# Side-chain variants of a minibinder against an archaeal PRC-barrel domain

A surface that mixes hydrophobic side chains with lysine and arginine poses a chemical problem: a binder must shield the nonpolar groups from water without burying unpaired charges. The site on this PRC-barrel domain protein from Archaeoglobi presented such a mixture to a 94-residue minibinder. All structures and binding outcomes were computed rather than measured.

Target sequence: MIGEISTLLGLKVYTDEGRYVGVVKDLVLDVENRRIKSLAISDYNKTLINSKAKGVLIPYRLVKAVGDIVIVKDVFKAKKEED

Starting binder sequence: SKYDVKVVVEKDISNGKEQPVAYILITGDSPIAIVMEIPANSEFQGGYPTLIEIIADEIKEAYEVEDEEEVKEVAEEIAEEIKETIEELEEEEN

Predicted structure:
């Protein structure tokens, strides 16, 4: 798994509902367990994540698929009109 | 507080079974925004005091420690919102 870390850098990130999130800029590693803890996302979609921050940390457990792009669970759903 | 927080609780697969999971987006006035995923089953996680500690620790790690008391207050508010949402989900199942 560690040997695939550089493959993740620069990939575009989308949610499983097709919404653009941003670009993988860096990774946060759990060195003790030899796992990726989080993705650090840059150039992120301000409509989806309304923040002045330079980046967003997304836990790797939200990743559903990795290929030419990264797919994450859509936890950015608008909860404005229902619930 | 300088933290803008959005909490979503959904039933999701965690530890091999469907149970409540809290997804927390913190965007506040900081150099980085964070998304947290916390299984929010009160029986599994040692109750809400442990949940508060987990949330506070994640916030402190992400934002470099500034004010531990403010971080704890924000974590308590988040944990309470999670608790209320779980109770609503459990009532709707029945």
């Amino acid at each position: 798994m560690i040997g695939e870390i550089s493959t993740l850098l620069g990939l575009k990130v989308y949610t499983d509902e097709g919404r653009y999130v941003g670009v993988v800029k860096d990774l946060v590693l759990d060195v003790e367990n030899r796992r990726i803890k989080s993705l650090a996302i840059s150039d992120y979609n301000k409509t989806l994540i309304n923040s002045k921050a330079k980046g967003v940390l997304i836990p790797y457990r939200l990743v559903k698929a990795v290929g030419d792009i990264v797919i994450v669970k859509d936890v950015f759903k608008a909860k404005k009109e229902e619930d | 507080s300088k933290y803008d927080v959005k909490v979503v609780v959904e039933k999701d697969i965690s530890n091999g079974k469907e149970q409540p999971v809290a997804y927390i987006l913190i965007t506040g006035d900081s150099p980085i925004a964070i998304v947290m995923e916390i299984p929010a089953n009160s029986e599994f996680q040692g109750g809400y005091p442990t949940l508060i500690e987990i949330i506070a620790d994640e916030i402190k790690e992400a934002y470099e420690v500034e004010d531990e008391e403010e971080v704890k207050e924000v974590a308590e508010e988040i944990a309470e919102e999670i608790k209320e949402t779980i109770e609503e989900l459990e009532e709707e199942e029945n």

Each trial mutated the current lead, initially the starting binder, and was compared with it.

## Trial 1: Leu25Phe

Leu25Phe introduced an aromatic ring on the binder's second strand. The leucine's contacts were unknown because the starting design could not be placed reliably on the target. Predicted affinity decreased. The variant's placement was also uncertain, leaving no structural explanation.

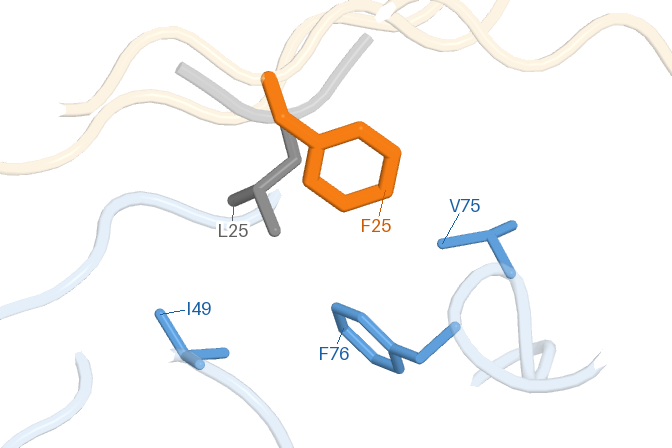
Leu25Phe with target Ile49, Val75 and Phe76, showing the old side chain in gray, the new one in orange and target residues in blue. Only one of the repeated predictions is pictured each time, with dashes for its possible hydrogen bonds; some don't hold up in repeat predictions, and the text doesn't count them.

## Trial 2: Glu10Leu and Thr27Gln

Glu10Leu removed a charge from the first strand, while Thr27Gln lengthened a polar side chain on the second. Neither original residue had assignable contacts. The pair came out behind in the prediction. The binding geometry remained unresolved, and the two effects could not be separated.

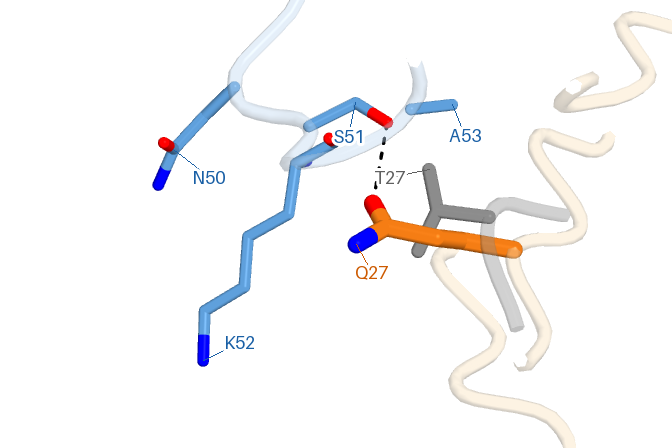
Thr27Gln with target Asn50, Ser51, Lys52 and Ala53, with the old binder superimposed on the new pose.

## Trial 3: Ser14Trp

Ser14Trp replaced a small first-strand residue whose partners were likewise unknown. The variant was predicted to bind better and became the current lead. The model now gave a defined complex, with Trp14 against target Arg61. An indole ring offers a broad, electron-rich face to arginine, which may have helped anchor the binder.

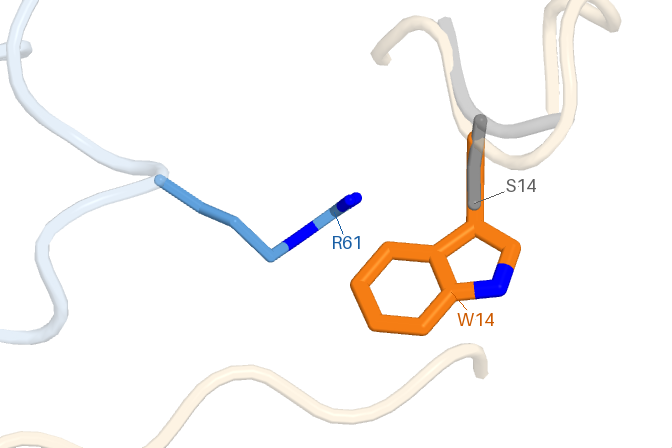
Ser14Trp with target Arg61.

## Trial 4: Glu61Asp

Glu61Asp shortened an acidic residue on the binder's first helix that formed a salt bridge with target Lys37. Predicted binding was weaker. Asp61 had no consistent partner, and binder Ile32 lost contact with target Gly55 and Val56, although binder Lys6 gained a hydrogen bond to the backbone of target Lys77. Aspartate probably lacked the reach to maintain the bridge.

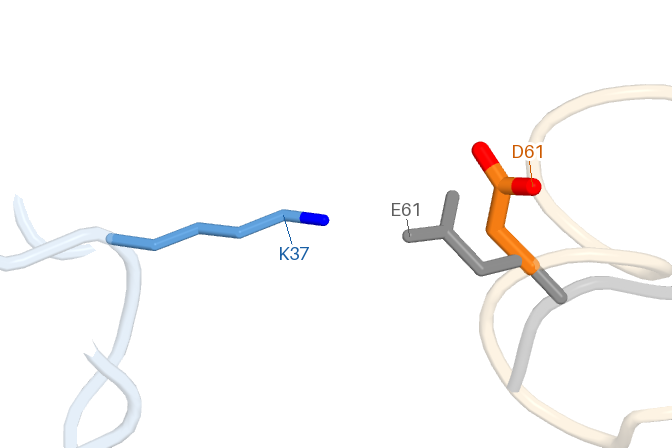
Glu61Asp with target Lys37.

## Trial 5: Tyr23Arg

Tyr23Arg replaced a second-strand ring that rested against target Leu62, Lys73 and Val75. Predicted affinity decreased sharply, and the complex could no longer be modelled with confidence. A flexible cation was probably a poor match for two hydrophobic residues and a lysine.

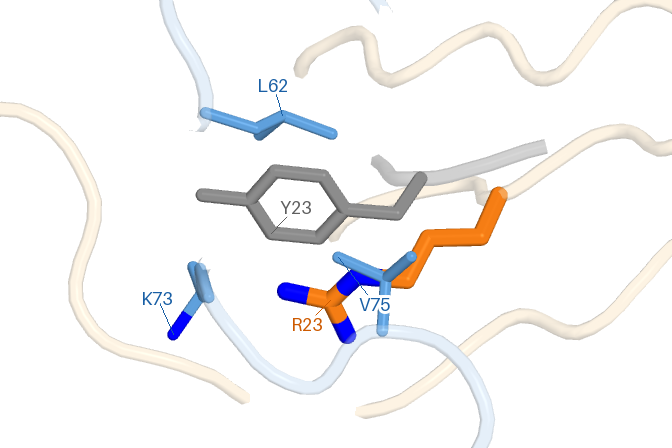
Tyr23Arg with target Leu62, Lys73 and Val75.

## Trial 6: Ile34Leu

Ile34Leu moved the branch point of a third-strand side chain that only grazed target Leu57. Predicted affinity increased, and the mutation was carried forward. Leu34 packed against Leu57, and binder Glu61 added nonpolar contact with target Lys37. Binder Leu25 lost contact with target Ile49, and a backbone hydrogen bond between binder Pro31 and target Lys54 disappeared. Branching farther from the backbone apparently suited Leu57.

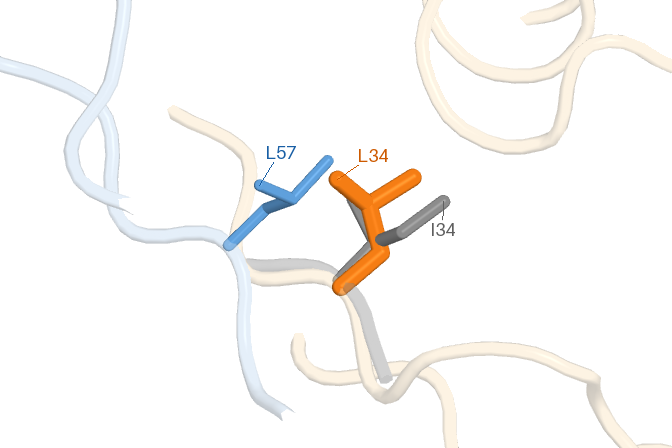
Ile34Leu with target Leu57.

## Trial 7: Tyr23Val

Tyr23Val put a small hydrophobic residue in place of the ring spanning target Leu62, Lys73 and Val75. The variant was predicted to bind worse. Val23 reached only Val75, and binder Val35 lost contact with target Phe76. Hydrophobicity alone seemed insufficient without the ring's breadth.

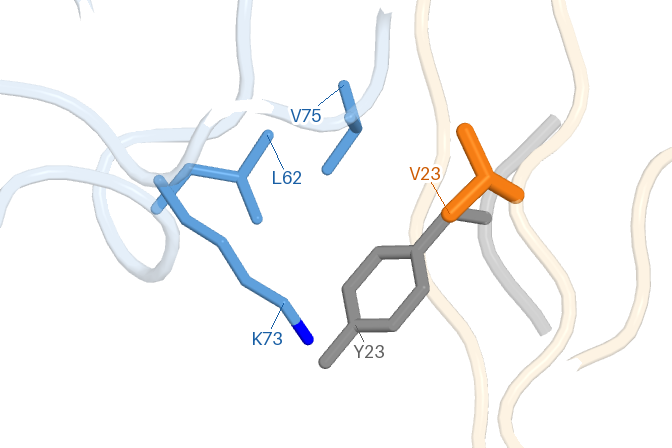
Tyr23Val with target Leu62, Lys73 and Val75.

## Trial 8: Ala62Val

Ala62Val enlarged a residue on the binder's first helix that lightly touched target Leu57. Predicted binding was essentially unchanged, so the current lead stood. Val62 made fuller contact with Leu57 and binder Pro31 regained its bond to target Lys54, but binder Glu61 lost its packing against target Lys37. These changes may have offset one another.

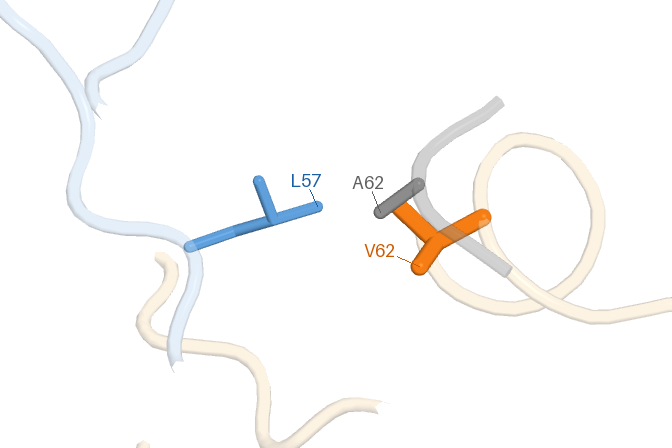
Ala62Val with target Leu57.

## Trial 9: Lys6Asp and Thr27Asn

Lys6Asp reversed a first-strand charge with no persistent target partner, and Thr27Asn altered a residue lying against target Ser51. Predicted binding was weaker. Asp6 met target Lys77, Asn27 touched target Asn50 and Ser51, and binder Glu37 added packing against target Arg61. However, binder Ile32, Val35 and Glu61 lost packing against target Val56, Phe76 and Lys37, respectively. The losses may have outweighed the gains, though neither mutation could be singled out.

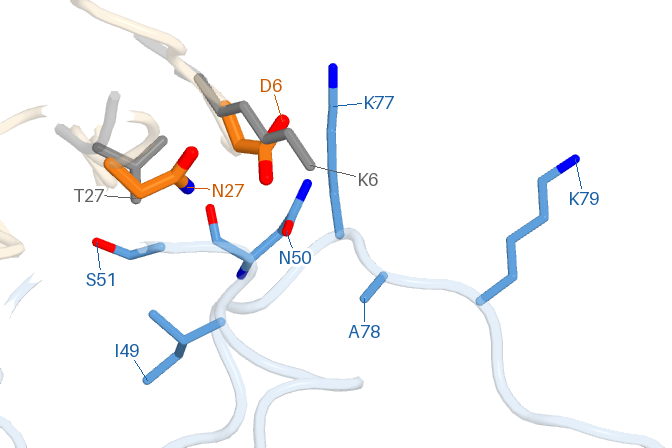
Thr27Asn and Lys6Asp with target residues including Asn50, Ser51 and Lys77.

## Trial 10: Tyr23Gln and Leu34Ile

Tyr23Gln removed the ring covering target Leu62, Lys73 and Val75, while Leu34Ile restored the starting residue opposite target Leu57. The pair came out far behind in the prediction and had no dependable placement. Both mutations plausibly contributed, given the earlier single substitutions at these positions.

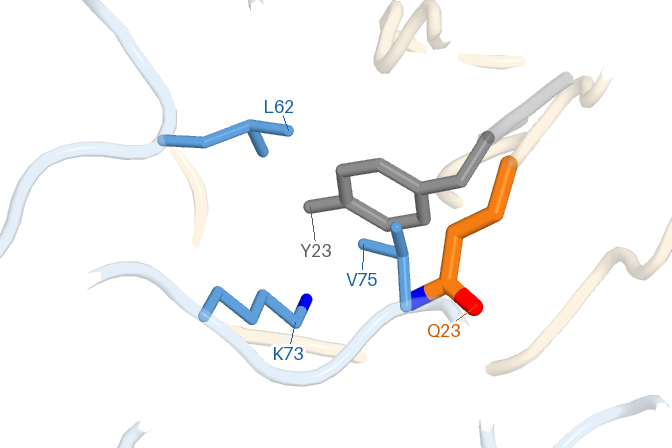
Tyr23Gln with target Leu62, Lys73 and Val75.

## Trial 11: Lys6Asp and Glu37Ala

Lys6Asp again replaced the unengaged lysine, this time alongside Glu37Ala. Binder Glu37, on the third strand, had formed a salt bridge with target Arg61 and touched target Leu62. Predicted binding was stronger, and both mutations entered the current lead. Asp6 lay against target Lys77 and Ala37 against Arg61, while binder Val35 and Glu61 lost packing against target Phe76 and Lys37, respectively. An acid near Lys77 may have improved charge matching, and alanine may have left more room for Arg61, but neither mutation was tested alone.

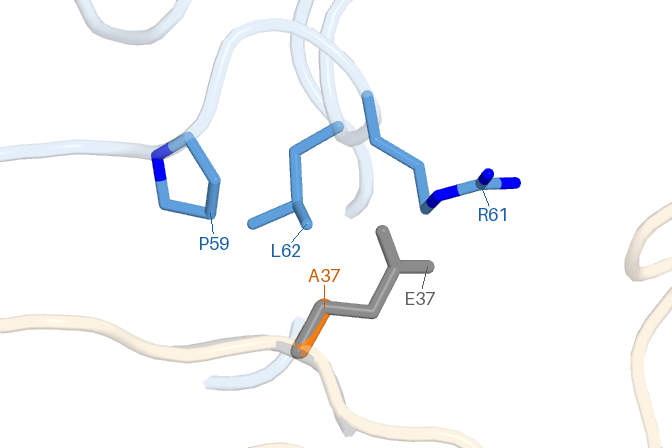
Glu37Ala with target Pro59, Arg61 and Leu62.

## Trial 12: Leu34Trp

Leu34Trp enlarged the side chain packed against target Leu57. Predicted affinity decreased. Trp34 kept that contact and binder Pro31 recovered its backbone bond to target Lys54, but binder Ala33 lost its packing with target Val56. The bulky ring may have disturbed the fit of the adjoining strands.

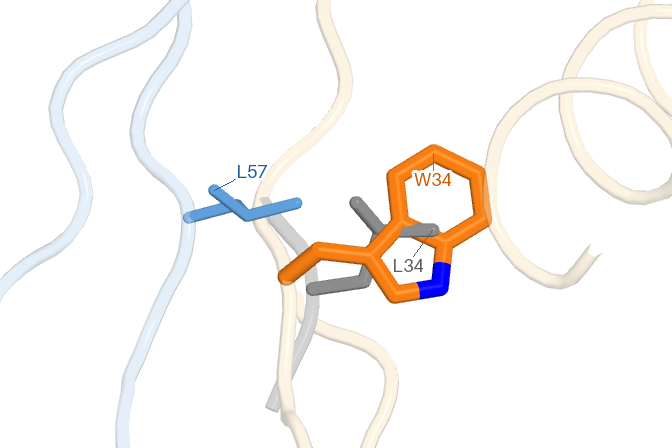
Leu34Trp with target Leu57.

## Trial 13: Met36Tyr

Met36Tyr replaced a flexible third-strand residue that just brushed target Pro59. The variant was predicted to bind much worse. Tyr36 found no stable target contact, although binder Pro31 bonded to the backbone of target Lys54. These small contact changes did not explain so large a decrease.

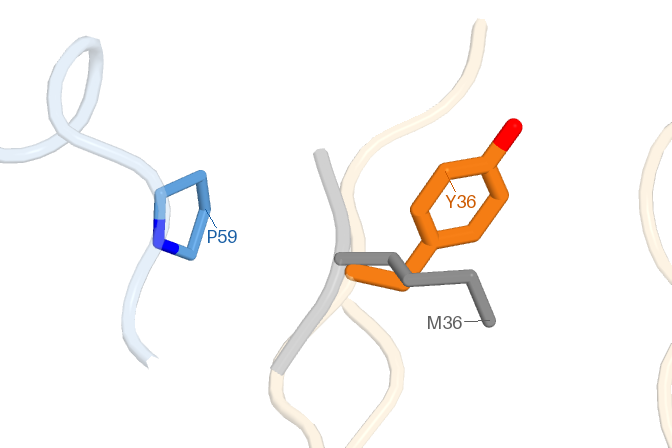
Met36Tyr with target Pro59.

## Trial 14: Leu34Arg

Leu34Arg introduced a charge where leucine met target Leu57. The variant came out behind in the prediction. Arg34 still touched Leu57, but binder Val35 lost contact with target Ile58, and the salt bridge from binder Glu61 to target Lys37 broke. Arginine may have been costly to bury there or may have competed for the glutamate.

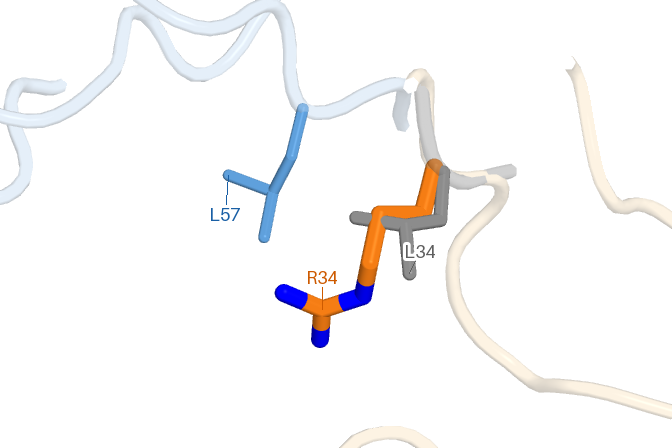
Leu34Arg with target Leu57.

## Trial 15: Val8Leu and Glu10Asp

Val8Leu and Glu10Asp altered the first strand, where Val8 touched target Lys77 and Glu10 formed a salt bridge with target Lys73. Predicted affinity stayed about the same, and neither mutation was retained. Both interactions persisted, suggesting that the flexible lysines accommodated partners of different lengths.

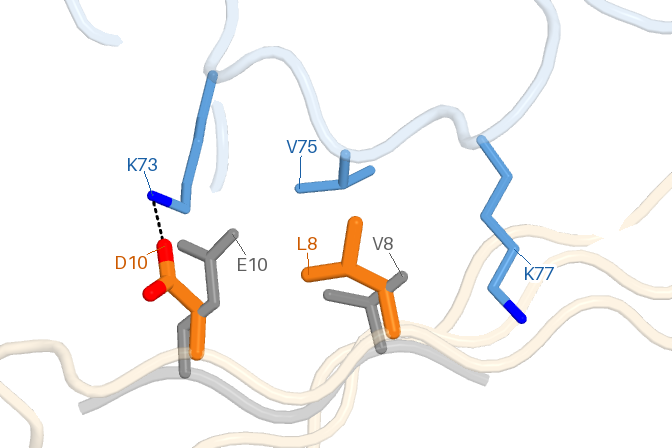
Val8Leu and Glu10Asp with target Lys73, Val75 and Lys77.

## Trial 16: Thr27Val and Leu34Ala

Thr27Val removed a hydroxyl beside target Ser51, and Leu34Ala truncated the side chain against target Leu57. Predicted binding was much weaker. Val27 kept its contact, but Ala34 scarcely reached Leu57, and binder Ile32 parted from target Gly55. New hydrogen bonds, from binder Ile13 and Tyr23 to target Arg61 and from binder Pro31 to target Lys54, did not compensate. Reduced hydrophobic packing was a plausible cause, although the missing hydroxyl may also have mattered.

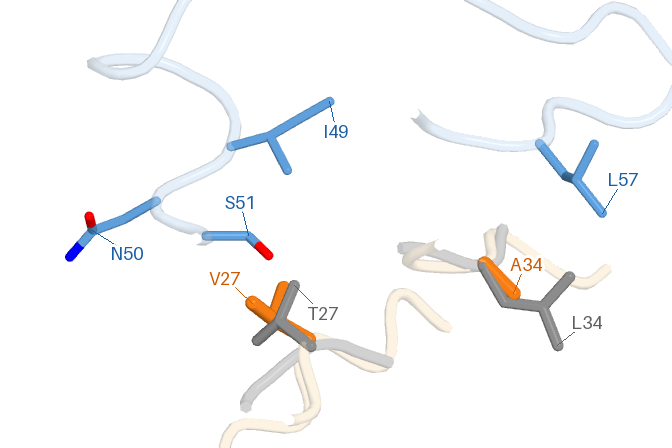
Thr27Val and Leu34Ala with target Ile49, Asn50, Ser51 and Leu57.

## Trial 17: Ser30Gln and Thr85Lys

Ser30Gln lengthened a loop residue in marginal contact with target Ala53, while Thr85Lys changed a second-helix residue with no regular target partner. The pair came out ahead in the prediction and was carried forward. Gln30 still only skimmed Ala53, and Lys85 remained unengaged. The contacts revealed neither the cause nor which mutation mattered.

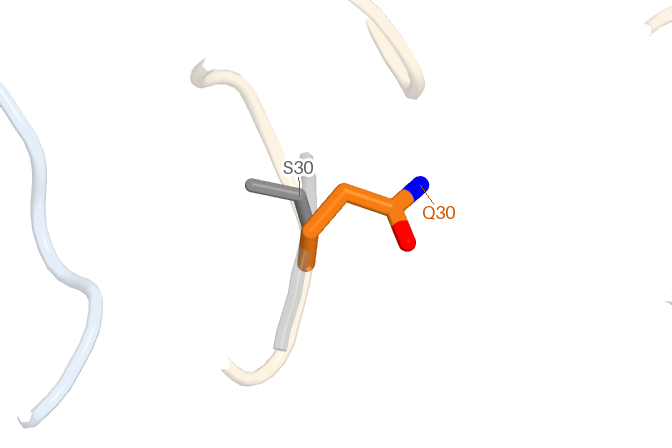
Ser30Gln, with no target residue near enough to be drawn.

## Trial 18: Gln30Trp

Gln30Trp placed a large aromatic group at the loop position bordering target Ala53. Predicted affinity decreased. Trp30 made the same glancing contact, so the interface offered no clear explanation, although an exposed hydrophobic ring could have been unfavorable.

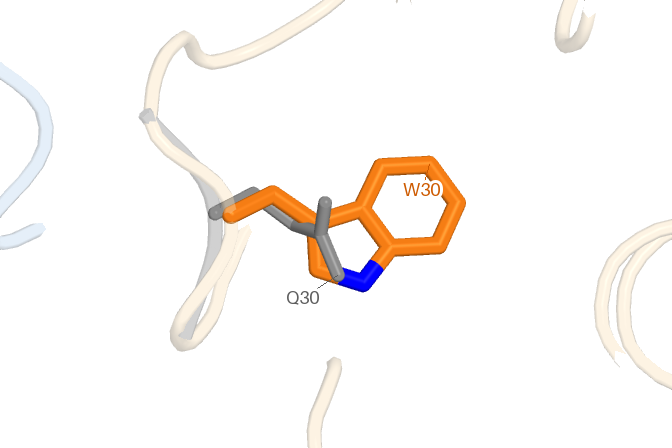
Gln30Trp, with no target residue within drawing distance.

## Trial 19: Ala33Lys

Ala33Lys changed a third-strand residue that formed backbone hydrogen bonds with target Gly55 and Leu57 and nestled against target Val56. The variant was predicted to bind far worse, and no reliable complex emerged. The long, charged side chain probably could not fit where the two backbones paired.

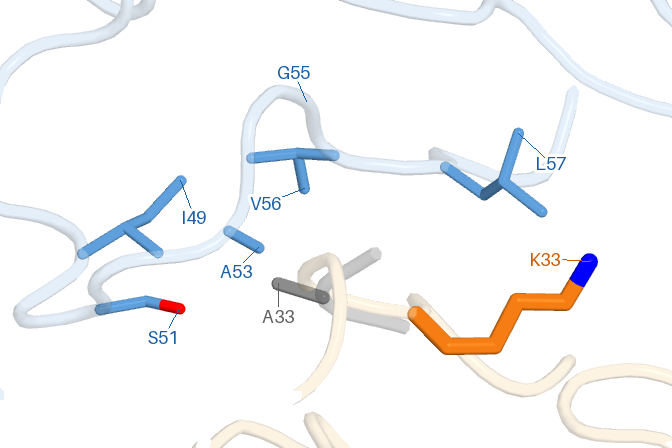
Ala33Lys superimposed on the earlier design's pose, with target residues including Ile49, Gly55, Val56 and Leu57.

## Combined mutations: Lys6Asp, Ser14Trp, Ser30Gln, Ile34Leu, Glu37Ala and Thr85Lys

The design from trial 17 ranked best overall. It had a confidently modelled interface and was predicted to bind far better than the starting binder.

Final binder sequence: SKYDVDVVVEKDIWNGKEQPVAYILITGDQPIALVMAIPANSEFQGGYPTLIEIIADEIKEAYEVEDEEEVKEVAEEIAEEIKEKIEELEEEEN

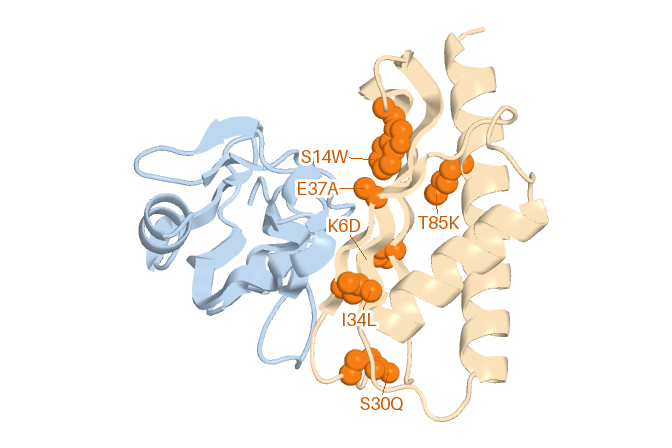
The final complex, with the target in pale blue, the binder in pale orange and side chains that differ from the start as orange spheres.

## What the predictions favored

The modelled interface centered on strand pairing, with binder Ala33 and Val35 hydrogen-bonded to the backbone of target Leu57, and Ala33 also to target Gly55. Binder Ile32 packed alongside, while binder Leu25 and Thr27 met target Ile49 and Ser51. The predictions favored a small residue at binder position 33 and leucine at 34, ahead of isoleucine, tryptophan or arginine. They also favored aromatic surfaces at two binder positions: Tyr23 across target Leu62, Lys73 and Val75, and Trp14 against target Arg61.

Acidic binder residues complemented the target's lysines, with Glu10 and Asp12 at Lys73, Asp6 near Lys77 and Glu61 at Lys37. Glutamate's length appeared to matter at binder position 61, whereas aspartate kept the bridge at position 10. The bridge from binder Glu37 was dispensable, at least alongside Lys6Asp.

The predictions argued against positive charge at binder positions 23, 33 and 34, loss of the Tyr23 ring, and aromatic replacements for Gln30 or Met36. Overall, they favored a closely paired strand, flanked by well-fitted nonpolar side chains and bordered by acids within reach of the target's lysines.